# Nanobody substitutions against a HAD family hydrolase

Target, a HAD family hydrolase from Pseudomonadota: MRLALFDLDNTLLAGDSDHSWGEWLCQRGLVDAAEYQARNDAFYADYVAGKLDVRAYQAFTQAILGRTEMAQLETWHRQFMQEVIEPIVLAKGEALLAEHRAAGDRLVIITATNRFVTGPIAERLGVETLIATECEMRDGRYT

Starting nanobody, numbered sequentially like the target: EVQLVESGGGLVQAGGSLRLSCVASGITIEDRIMAWYRQPPGNERDWVATISEVKAAYADSVKGRFTVSRDNAKNTLYLQMNSLEPEDTATYYCWDFRRAIWGQGTLVTVSS

Computed backbone of the complex, before any changes:
Amino acid sequence: MRLALFDLDNTLLAGDSDHSWGEWLCQRGLVDAAEYQARNDAFYADYVAGKLDVRAYQAFTQAILGRTEMAQLETWHRQFMQEVIEPIVLAKGEALLAEHRAAGDRLVIITATNRFVTGPIAERLGVETLIATECEMRDGRYT
Amino acid sequence: EVQLVESGGGLVQAGGSLRLSCVASGITIEDRIMAWYRQPPGNERDWVATISEVKAAYADSVKGRFTVSRDNAKNTLYLQMNSLEPEDTATYYCWDFRRAIWGQGTLVTVSS
């Protein structure tokens, strides 16, 4: 049996899912847009200079997850799916997934974006196997 | 430096139509994910429509009545609103996801 491996961002989507999630949070007023942009610019500069503090970046991107109940996160993510993700799903990507599925291939998405952001996207695309970055959880909450 | 300016709002009778415009400066809208949101009086901001380089999506409450589009030559986002209902009364805002900015809004009032 063959595997068909796909990137998510800029391959099945016309955009970056992690960046889009952050932008959605800004429009919702859940993070301050100016602060968000300044923090992202600083992290990008550190990345280009080869000195990105990975733990600091992960803490920044995960902060809203750790302070929010899962039911609320799921409600927000459903809105994010409708408002942002659906409009950027590429028809060519869906056709390619359908072609491989019809051939009997097992579909896999591999992404550097975390499972919270990308899990529902993989479900929407009908791809049962997702290899994504994992965020620490405790007692059904992100930490 | 980057601005979004909405216009085209006004008072209209139920069943009527309006076309809203959002003129962008300081950015080029062609490849962007852009959206219309609306804020009814005394309520939170609600999603109306999103357009990307590939397609558009709409809130259930406006599907079939509203159409989002863009004119890249004029760097302008449009919202065509048909079959307006009193519940469509709101201040309408455009949003650019990349710069994370709002316009100033344009008021639409739909009378019964």
């Amino acid at each position: 049996m063959r595997l068909a491996l796909f990137d998510l961002d800029n391959t099945l989507l016309a955009g970056d899912s992690d960046h889009s999630w952050g932008e959605w949070l800004c429009q919702r007023g859940l993070v301050d847009a100016a602060e968000y942009q300044a923090r992202n610019d600083a992290f990008y500069a550190d990345y280009v200079a080869g000195k990105l503090d990975v733990r600091a970046y992960q803490a920044f991107t995960q902060a809203i997850l750790g302070r929010t109940e899962m039911a609320q996160l799921e409600t927000w993510h459903r809105q994010f799916m409708q408002e942002v993700i659906e409009p950027i799903v590429l028809a060519k990507g869906e056709a390619l997934l359908a072609e491989h599925r019809a051939a009997g291939d097992r579909l896999v998405i591999i992404t550097a974006t975390n499972r919270f952001v990308t899990g529902p996207i993989a479900e929407r695309l009908g791809v049962e196997t997702l290899i994504a970055t994992e965020c620490e959880m405790r007692d059904g909450r992100y930490t | 430096e980057v601005q979004l300016v909405e216009s085209g709002g006004g008072l209209v009778q139920a069943g009527g139509s309006l076309r809203l415009s959002c003129v962008a400066s300081g950015i080029t809208i062609e490849d962007r994910i852009m959206a219309w949101y609306r804020q009814p009086p005394g309520n939170e901001r609600d999603w109306v429509a999103t357009i990307s380089e590939v397609k558009a999506a709409y809130a259930d409450s406006v599907k079939g009545r509203f159409t989002v589009s863009r004119d890249n030559a004029k760097n302008t986002l449009y919202l065509q609103m048909n079959s307006l209902e009193p519940e469509d009364t709101a201040t309408y805002y455009c949003w650019d996801f990349r710069r994370a900015i709002w316009g100033q809004g344009t008021l639409v009032t739909v009378s019964s």

All structures and effects on binding were computed, not measured.

## Round 1

The binder received tyrosine in place of Lys55 (CDR2) and serine in place of Arg99 (CDR3). Lys55 had formed a salt bridge with target Glu86, hydrogen-bonded to its backbone and rested against Pro87 and Val89, near the like-charged Arg124. Arg99 had grazed target Gln37.

The variant scored far below the starting design, which remained the reference. Tyr55 kept only target Pro87, Ser99 made no steady contact, and binder Val54 lost target Ile88. Losing the polar bonds to Glu86 was a plausible cause.

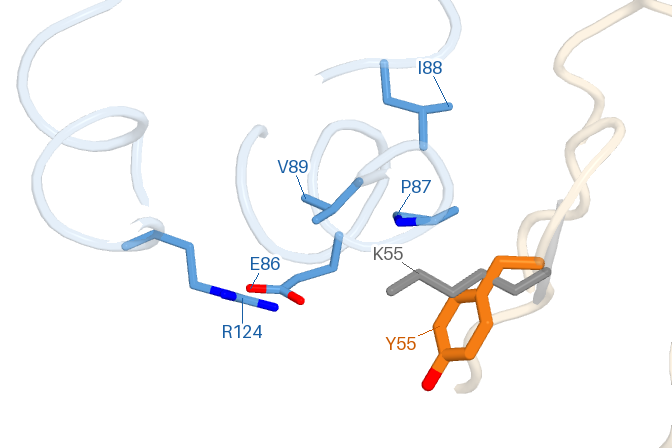
Tyrosine in place of Lys55 near target Glu86, Pro87 and Arg124, with the old side chain gray, the new one orange and target residues blue. In every panel, a dashed line is a polar contact in that particular model; a bond that most other predictions lack is treated as absent in the text.

## Round 2

Tyrosine in place of Lys55 was next paired with glutamine in place of Ala100, a CDR3 residue that had brushed target Cys26, Ala33 and Gln37.

By the model, this design was much less likely to bind, and it was dropped. It could not be placed reliably on the target. The substitution shared with round 1 cast suspicion on Tyr55.

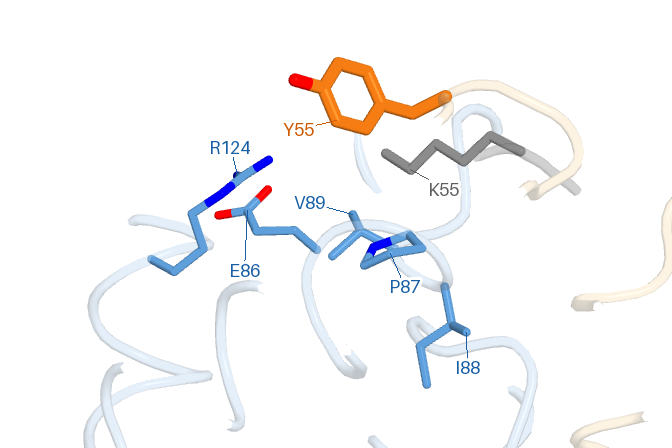
Tyrosine in place of Lys55 near target Glu86, Pro87 and Val89.

## Round 3

Tyrosine went in place of Ile33 (CDR1), asparagine in place of Val54 (CDR2) and histidine in place of Phe97 (CDR3). On the target, Ile33 had touched Ile88, Val54 had met Ile88 and Leu90, and Phe97 had lain against Glu23 and Val84.

The design scored well below the reference, which stood. No dependable complex emerged, perhaps because more polar side chains now faced a largely hydrophobic patch.

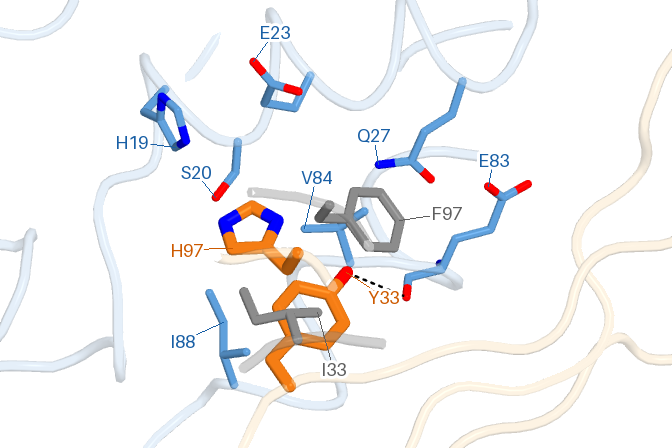
Histidine in place of Phe97 and tyrosine in place of Ile33, near target Glu23, Val84 and Ile88.

## Round 4

The substitutions were serine in place of Thr50 (CDR2), aspartate in place of Val54 and glycine in place of Trp95 (CDR3). Thr50 had hydrogen-bonded to the backbone of target Glu83 and touched Pro87. Val54 had contacted target Ile88 and Leu90, and Trp95 had covered target Cys26 and Gln27.

Binding became far less likely, by the model, and none was kept. The binder's position was uncertain. Removing a large ring and putting a charge beside hydrophobic residues could each have contributed.

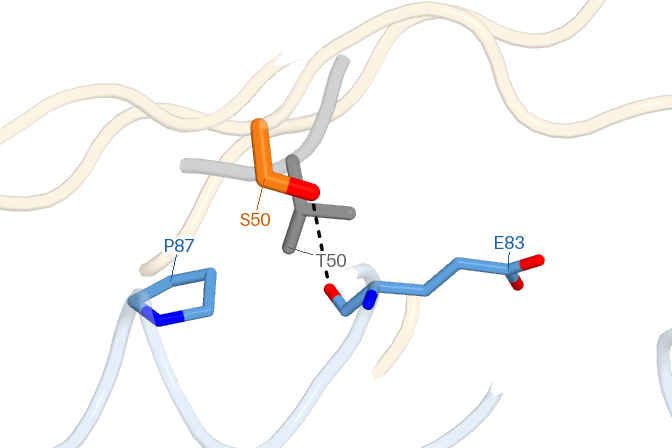
Serine in place of Thr50 near target Glu83 and Pro87.

## Round 5

This round put methionine in place of Glu53 (CDR2) and lysine in place of Arg98 (CDR3). Glu53 had only skimmed target Ala14, and Arg98 target Glu23 and Gln37.

The variant scored above the reference and replaced it. Met53 settled against target Ala14, while Lys98 stayed as peripheral as the arginine. A nonpolar chain probably suited alanine's methyl group better than a carboxylate did, although neither substitution was tested alone.

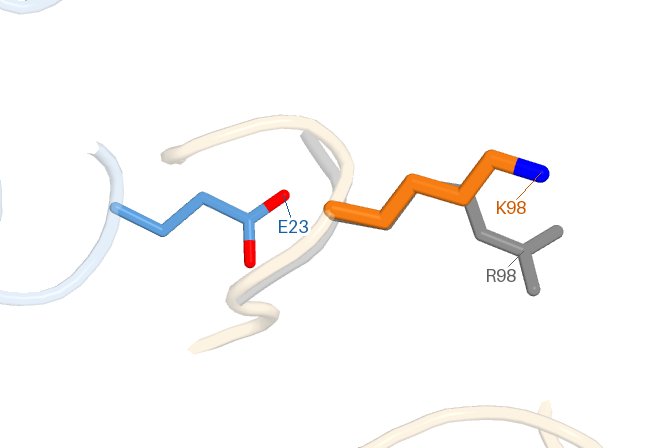
Lysine in place of Arg98 near target Glu23.

## Round 6

Valine was introduced in place of Thr50 and phenylalanine in place of Lys55. The old residues had bonded to target Glu83 and Glu86, respectively, and both had touched Pro87.

The model rated this design much less likely to bind, so the round 5 reference stayed. No convincing arrangement was found. Neither new side chain could donate a hydrogen bond, which may have left the target's backbone without partners.

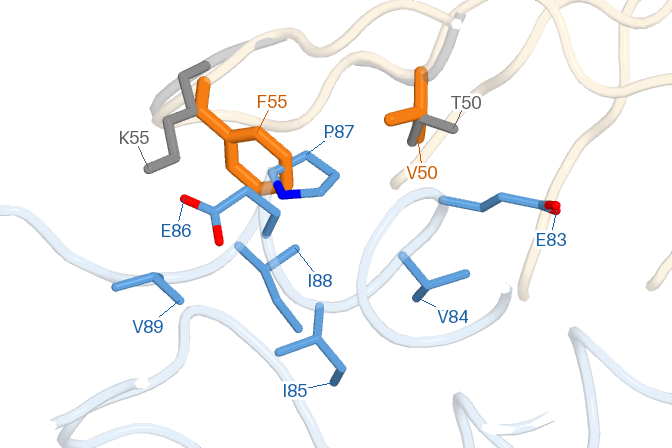
Phenylalanine in place of Lys55 and valine in place of Thr50, overlaid on the earlier design's pose near target Glu83, Glu86 and Pro87.

## Round 7

The binder took tryptophan in place of Val54, which had touched target Ile88 and Leu90, and arginine in place of Trp95, which had lain on target Cys26 and Gln27.

Scoring far below the reference, the variant was discarded. Its placement was unresolved, leaving crowding at position 54 and loss of the ring at 95 as possibilities only.

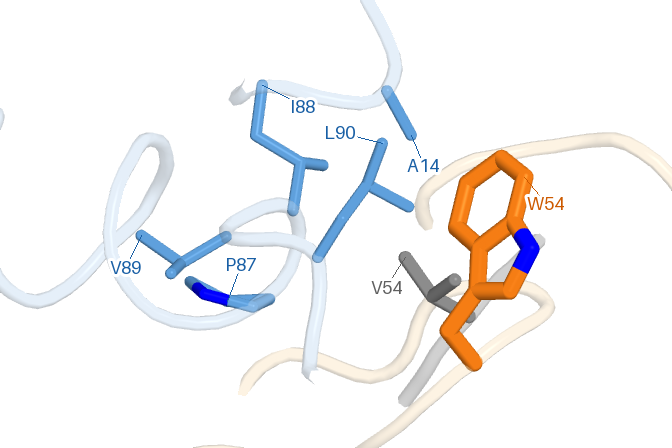
Tryptophan in place of Val54 near target Ala14, Ile88 and Leu90.

## Round 8

Proline in place of Val54 accompanied threonine in place of Phe97. Val54 had sat against target Ile88 and Leu90, and Phe97 against target Glu23, Trp24 and Val84.

The reference was retained, as this pair scored far below it. The model settled on no clear complex. Proline may have distorted CDR2, and threonine offered much less packing surface than phenylalanine.

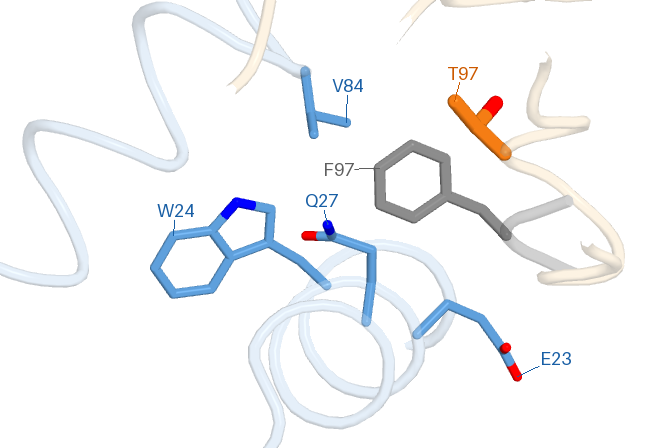
Threonine in place of Phe97 near target Glu23, Trp24 and Val84.

## Round 9

CDR3 received tyrosine in place of Trp95 and leucine in place of Ala100. Trp95 had contacted target Cys26 and Gln27, and Ala100 only Cys26.

By the model, the design was more likely to bind, and it became the reference. Tyr95 kept target Gln27 but lost Cys26, while Leu100 reached target Glu23, Cys26, Ala33 and Gln37. The larger leucine probably filled space along this helical surface that alanine had left open.

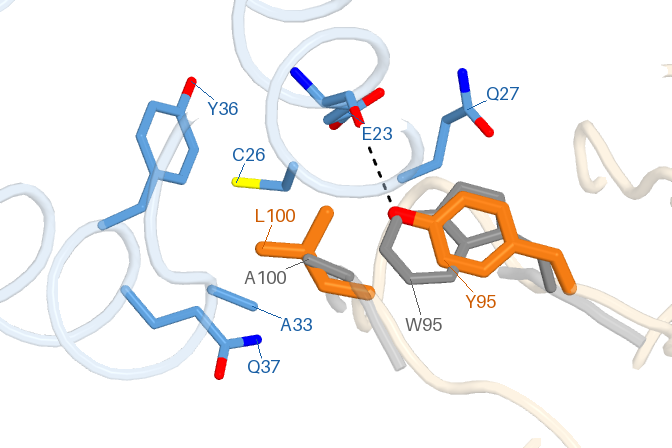
Leucine in place of Ala100 and tyrosine in place of Trp95, near target Cys26, Gln27, Ala33 and Gln37.

## Round 10

Serine went in place of Val54, arginine in place of Lys55 and arginine in place of Lys98. Val54 was now only loosely touching target Ala14, Pro87, Val89 and Leu90. Lys55 had held its bonds to target Glu86, and Lys98 had grazed target Glu23 and Gln37.

The variant scored far below the round 9 reference and was set aside. Ser54 hydrogen-bonded to the backbone of target Val89, and Arg55 formed salt bridges with target Glu86 and Glu94 but lost the Glu86 backbone bond. Arg98 remained marginal, and Met53 left target Ala14. The new polar contacts apparently did not offset these losses.

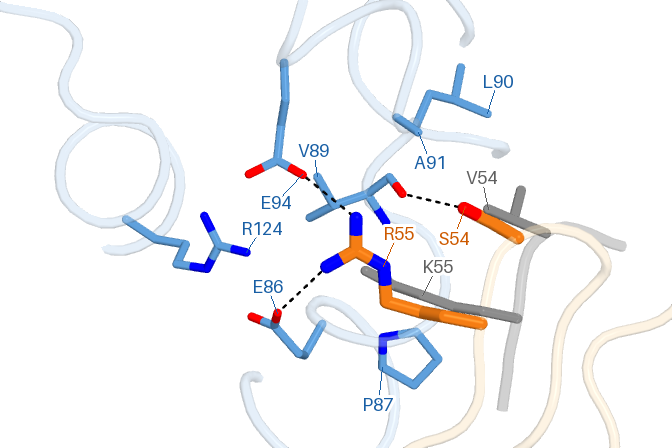
Arginine in place of Lys55 and serine in place of Val54, near target Glu86, Val89 and Glu94.

## Round 11

CDR2 took tyrosine in place of Met53, which had rested on target Ala14, and leucine in place of Lys55, the partner of target Glu86.

This made binding much less likely, by the model, and the reference was unchanged. No trustworthy pose resulted. Leucine could not supply lysine's polar bonds, a plausible cause, while the effect of Tyr53 remained unknown.

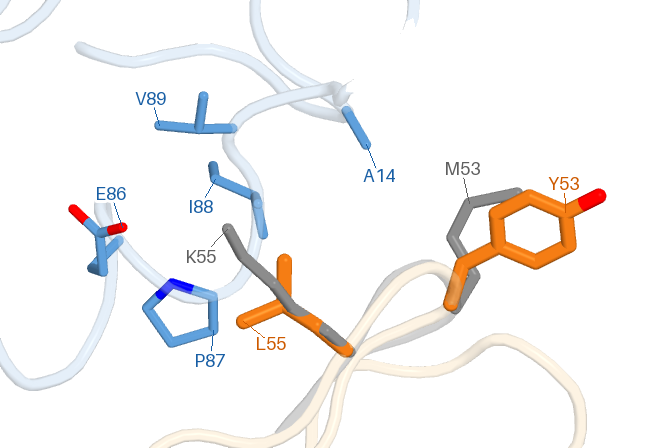
Leucine in place of Lys55 and tyrosine in place of Met53, overlaid on the earlier design's pose near target Ala14 and Glu86.

## Round 12

The substitutions were leucine in place of Ile33, threonine in place of Ala56 (CDR2) and tryptophan in place of Tyr95. Ile33 had touched target Ile88, Tyr95 had touched target Gln27, and Ala56 had no stable contact.

The design scored above the reference, and all three were carried forward. Trp95 regained target Cys26, Leu33 only brushed target Val84 and Ile88, and Thr56 made no lasting contact. Binder Tyr37, Val54 and Lys55 gained packing against target Glu83, Ile88 and Val89, respectively. A closer overall fit seemed likely, but no single substitution could be credited.

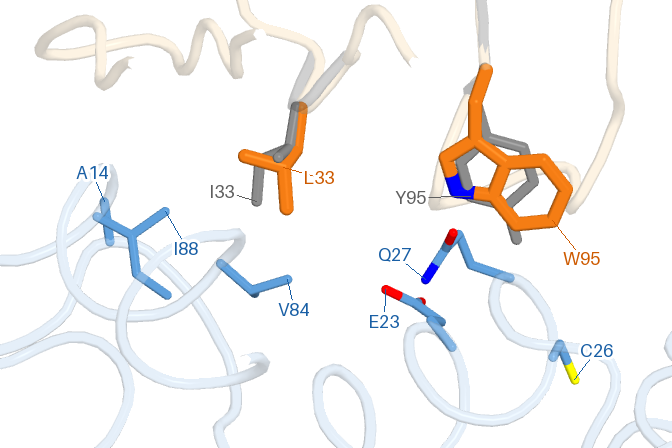
Tryptophan in place of Tyr95 and leucine in place of Ile33, near target Cys26, Gln27, Val84 and Ile88.

## Round 13

Tyrosine was tried in place of Val54, which had contacted target Ile88, with arginine in place of Phe97, which had contacted target Glu23 and Val84.

The round 12 reference held, since the variant was far less likely to bind, by the model. Its orientation was undetermined. Arginine could in principle pair with target Glu23, but the site may have depended more on phenylalanine's hydrophobic ring.

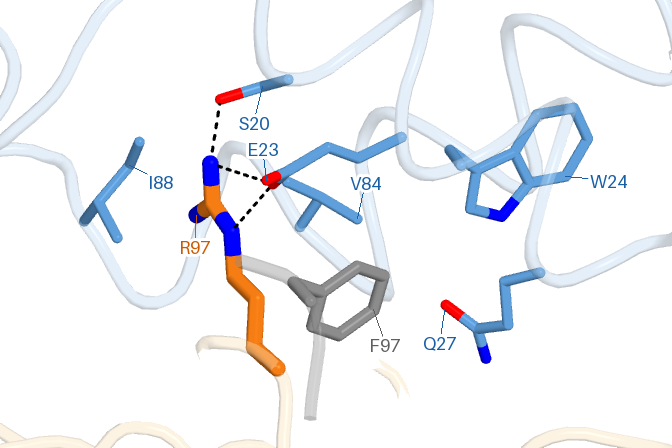
Arginine in place of Phe97 near target Glu23, Trp24 and Val84.

## Round 14

Three starting residues returned: isoleucine in place of Leu33, glutamate in place of Met53 and alanine in place of Leu100. On the target, Leu33 had grazed Val84 and Ile88, Met53 had met Ala14, and Leu100 had spanned Glu23, Cys26, Ala33, Tyr36 and Gln37.

The reversion scored far below the reference and was not kept. Ile33 regained target Ile88 and Val54 picked up target Ala14, but Glu53 hardly reached Ala14 and Ala100 packed only against target Gln27. Together with rounds 5 and 9, this suggested that Met53, Leu100 or both mattered.

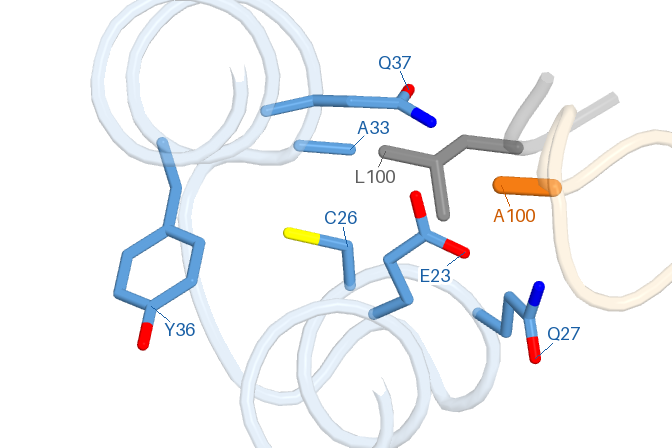
Alanine in place of Leu100 near target Cys26, Gln27, Ala33 and Tyr36.

## Round 15

The binder received glycine in place of Asp31 (CDR1), which had no steady target contact, and arginine in place of Lys55. Lys55 had hydrogen-bonded to the backbone of target Glu86 and Val89, besides forming the Glu86 salt bridge.

The variant scored about level with the reference, which was retained. Gly31 stayed clear of the target, and Val54 lost target Ile88. Arg55 kept both backbone bonds but not the salt bridge, the opposite of its behavior toward Glu86 in round 10. The backbone bonds may therefore have mattered more than the charge pair.

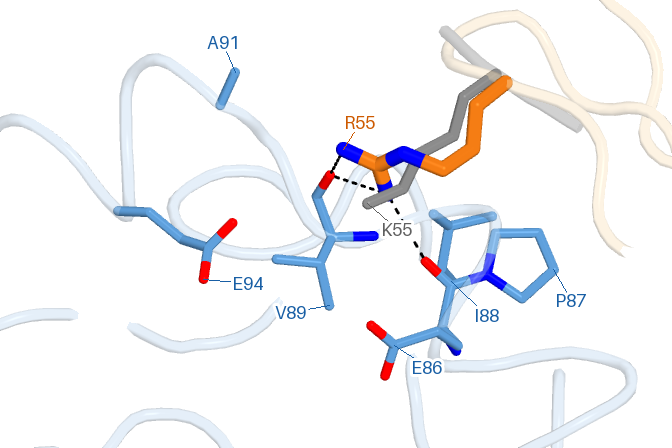
Arginine in place of Lys55 near target Glu86, Pro87 and Val89.

## Best design and what the target favored

The round 12 design was the best overall: EVQLVESGGGLVQAGGSLRLSCVASGITIEDRLMAWYRQPPGNERDWVATISMVKTAYADSVKGRFTVSRDNAKNTLYLQMNSLEPEDTATYYCWDFKRLIWGQGTLVTVSS

It differed from the start by Leu33, Met53, Thr56, Lys98 and Leu100. By the model, it was far more likely to bind, with a confidently predicted interface.

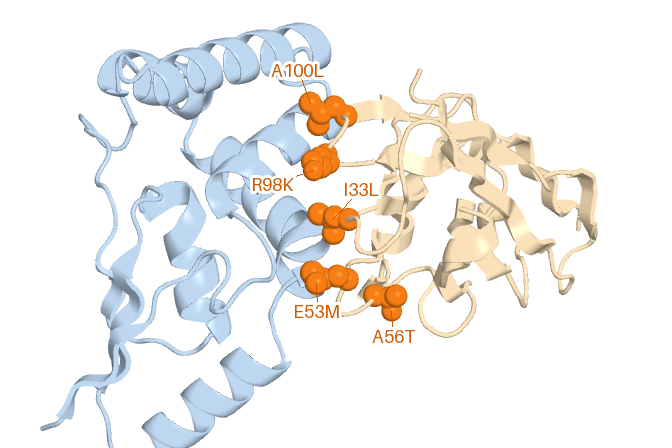
The whole final complex, with the target pale blue, the binder pale orange and side chains that differ from the start as orange spheres.

Along target Glu83 to Val89, the predictions favored hydrogen bonds to the backbone, from binder Thr50, Ser52 and lysine (or possibly arginine) at 55. They also favored nonpolar packing by Met53 on target Ala14 and Val54 on target Ile88.

Across target Glu23 to Gln37, they favored an aromatic ring at binder position 95, phenylalanine at 97 and leucine at 100. Framework Tyr37, Trp47 and Trp102, never varied, completed the interface at target Gln27, Gln82 and Glu83.

The predictions argued against aromatic or aliphatic residues at binder position 55, nonaromatic residues at 95, and replacing Thr50, Val54 or Phe97. Because every round combined substitutions, these preferences remained inferences.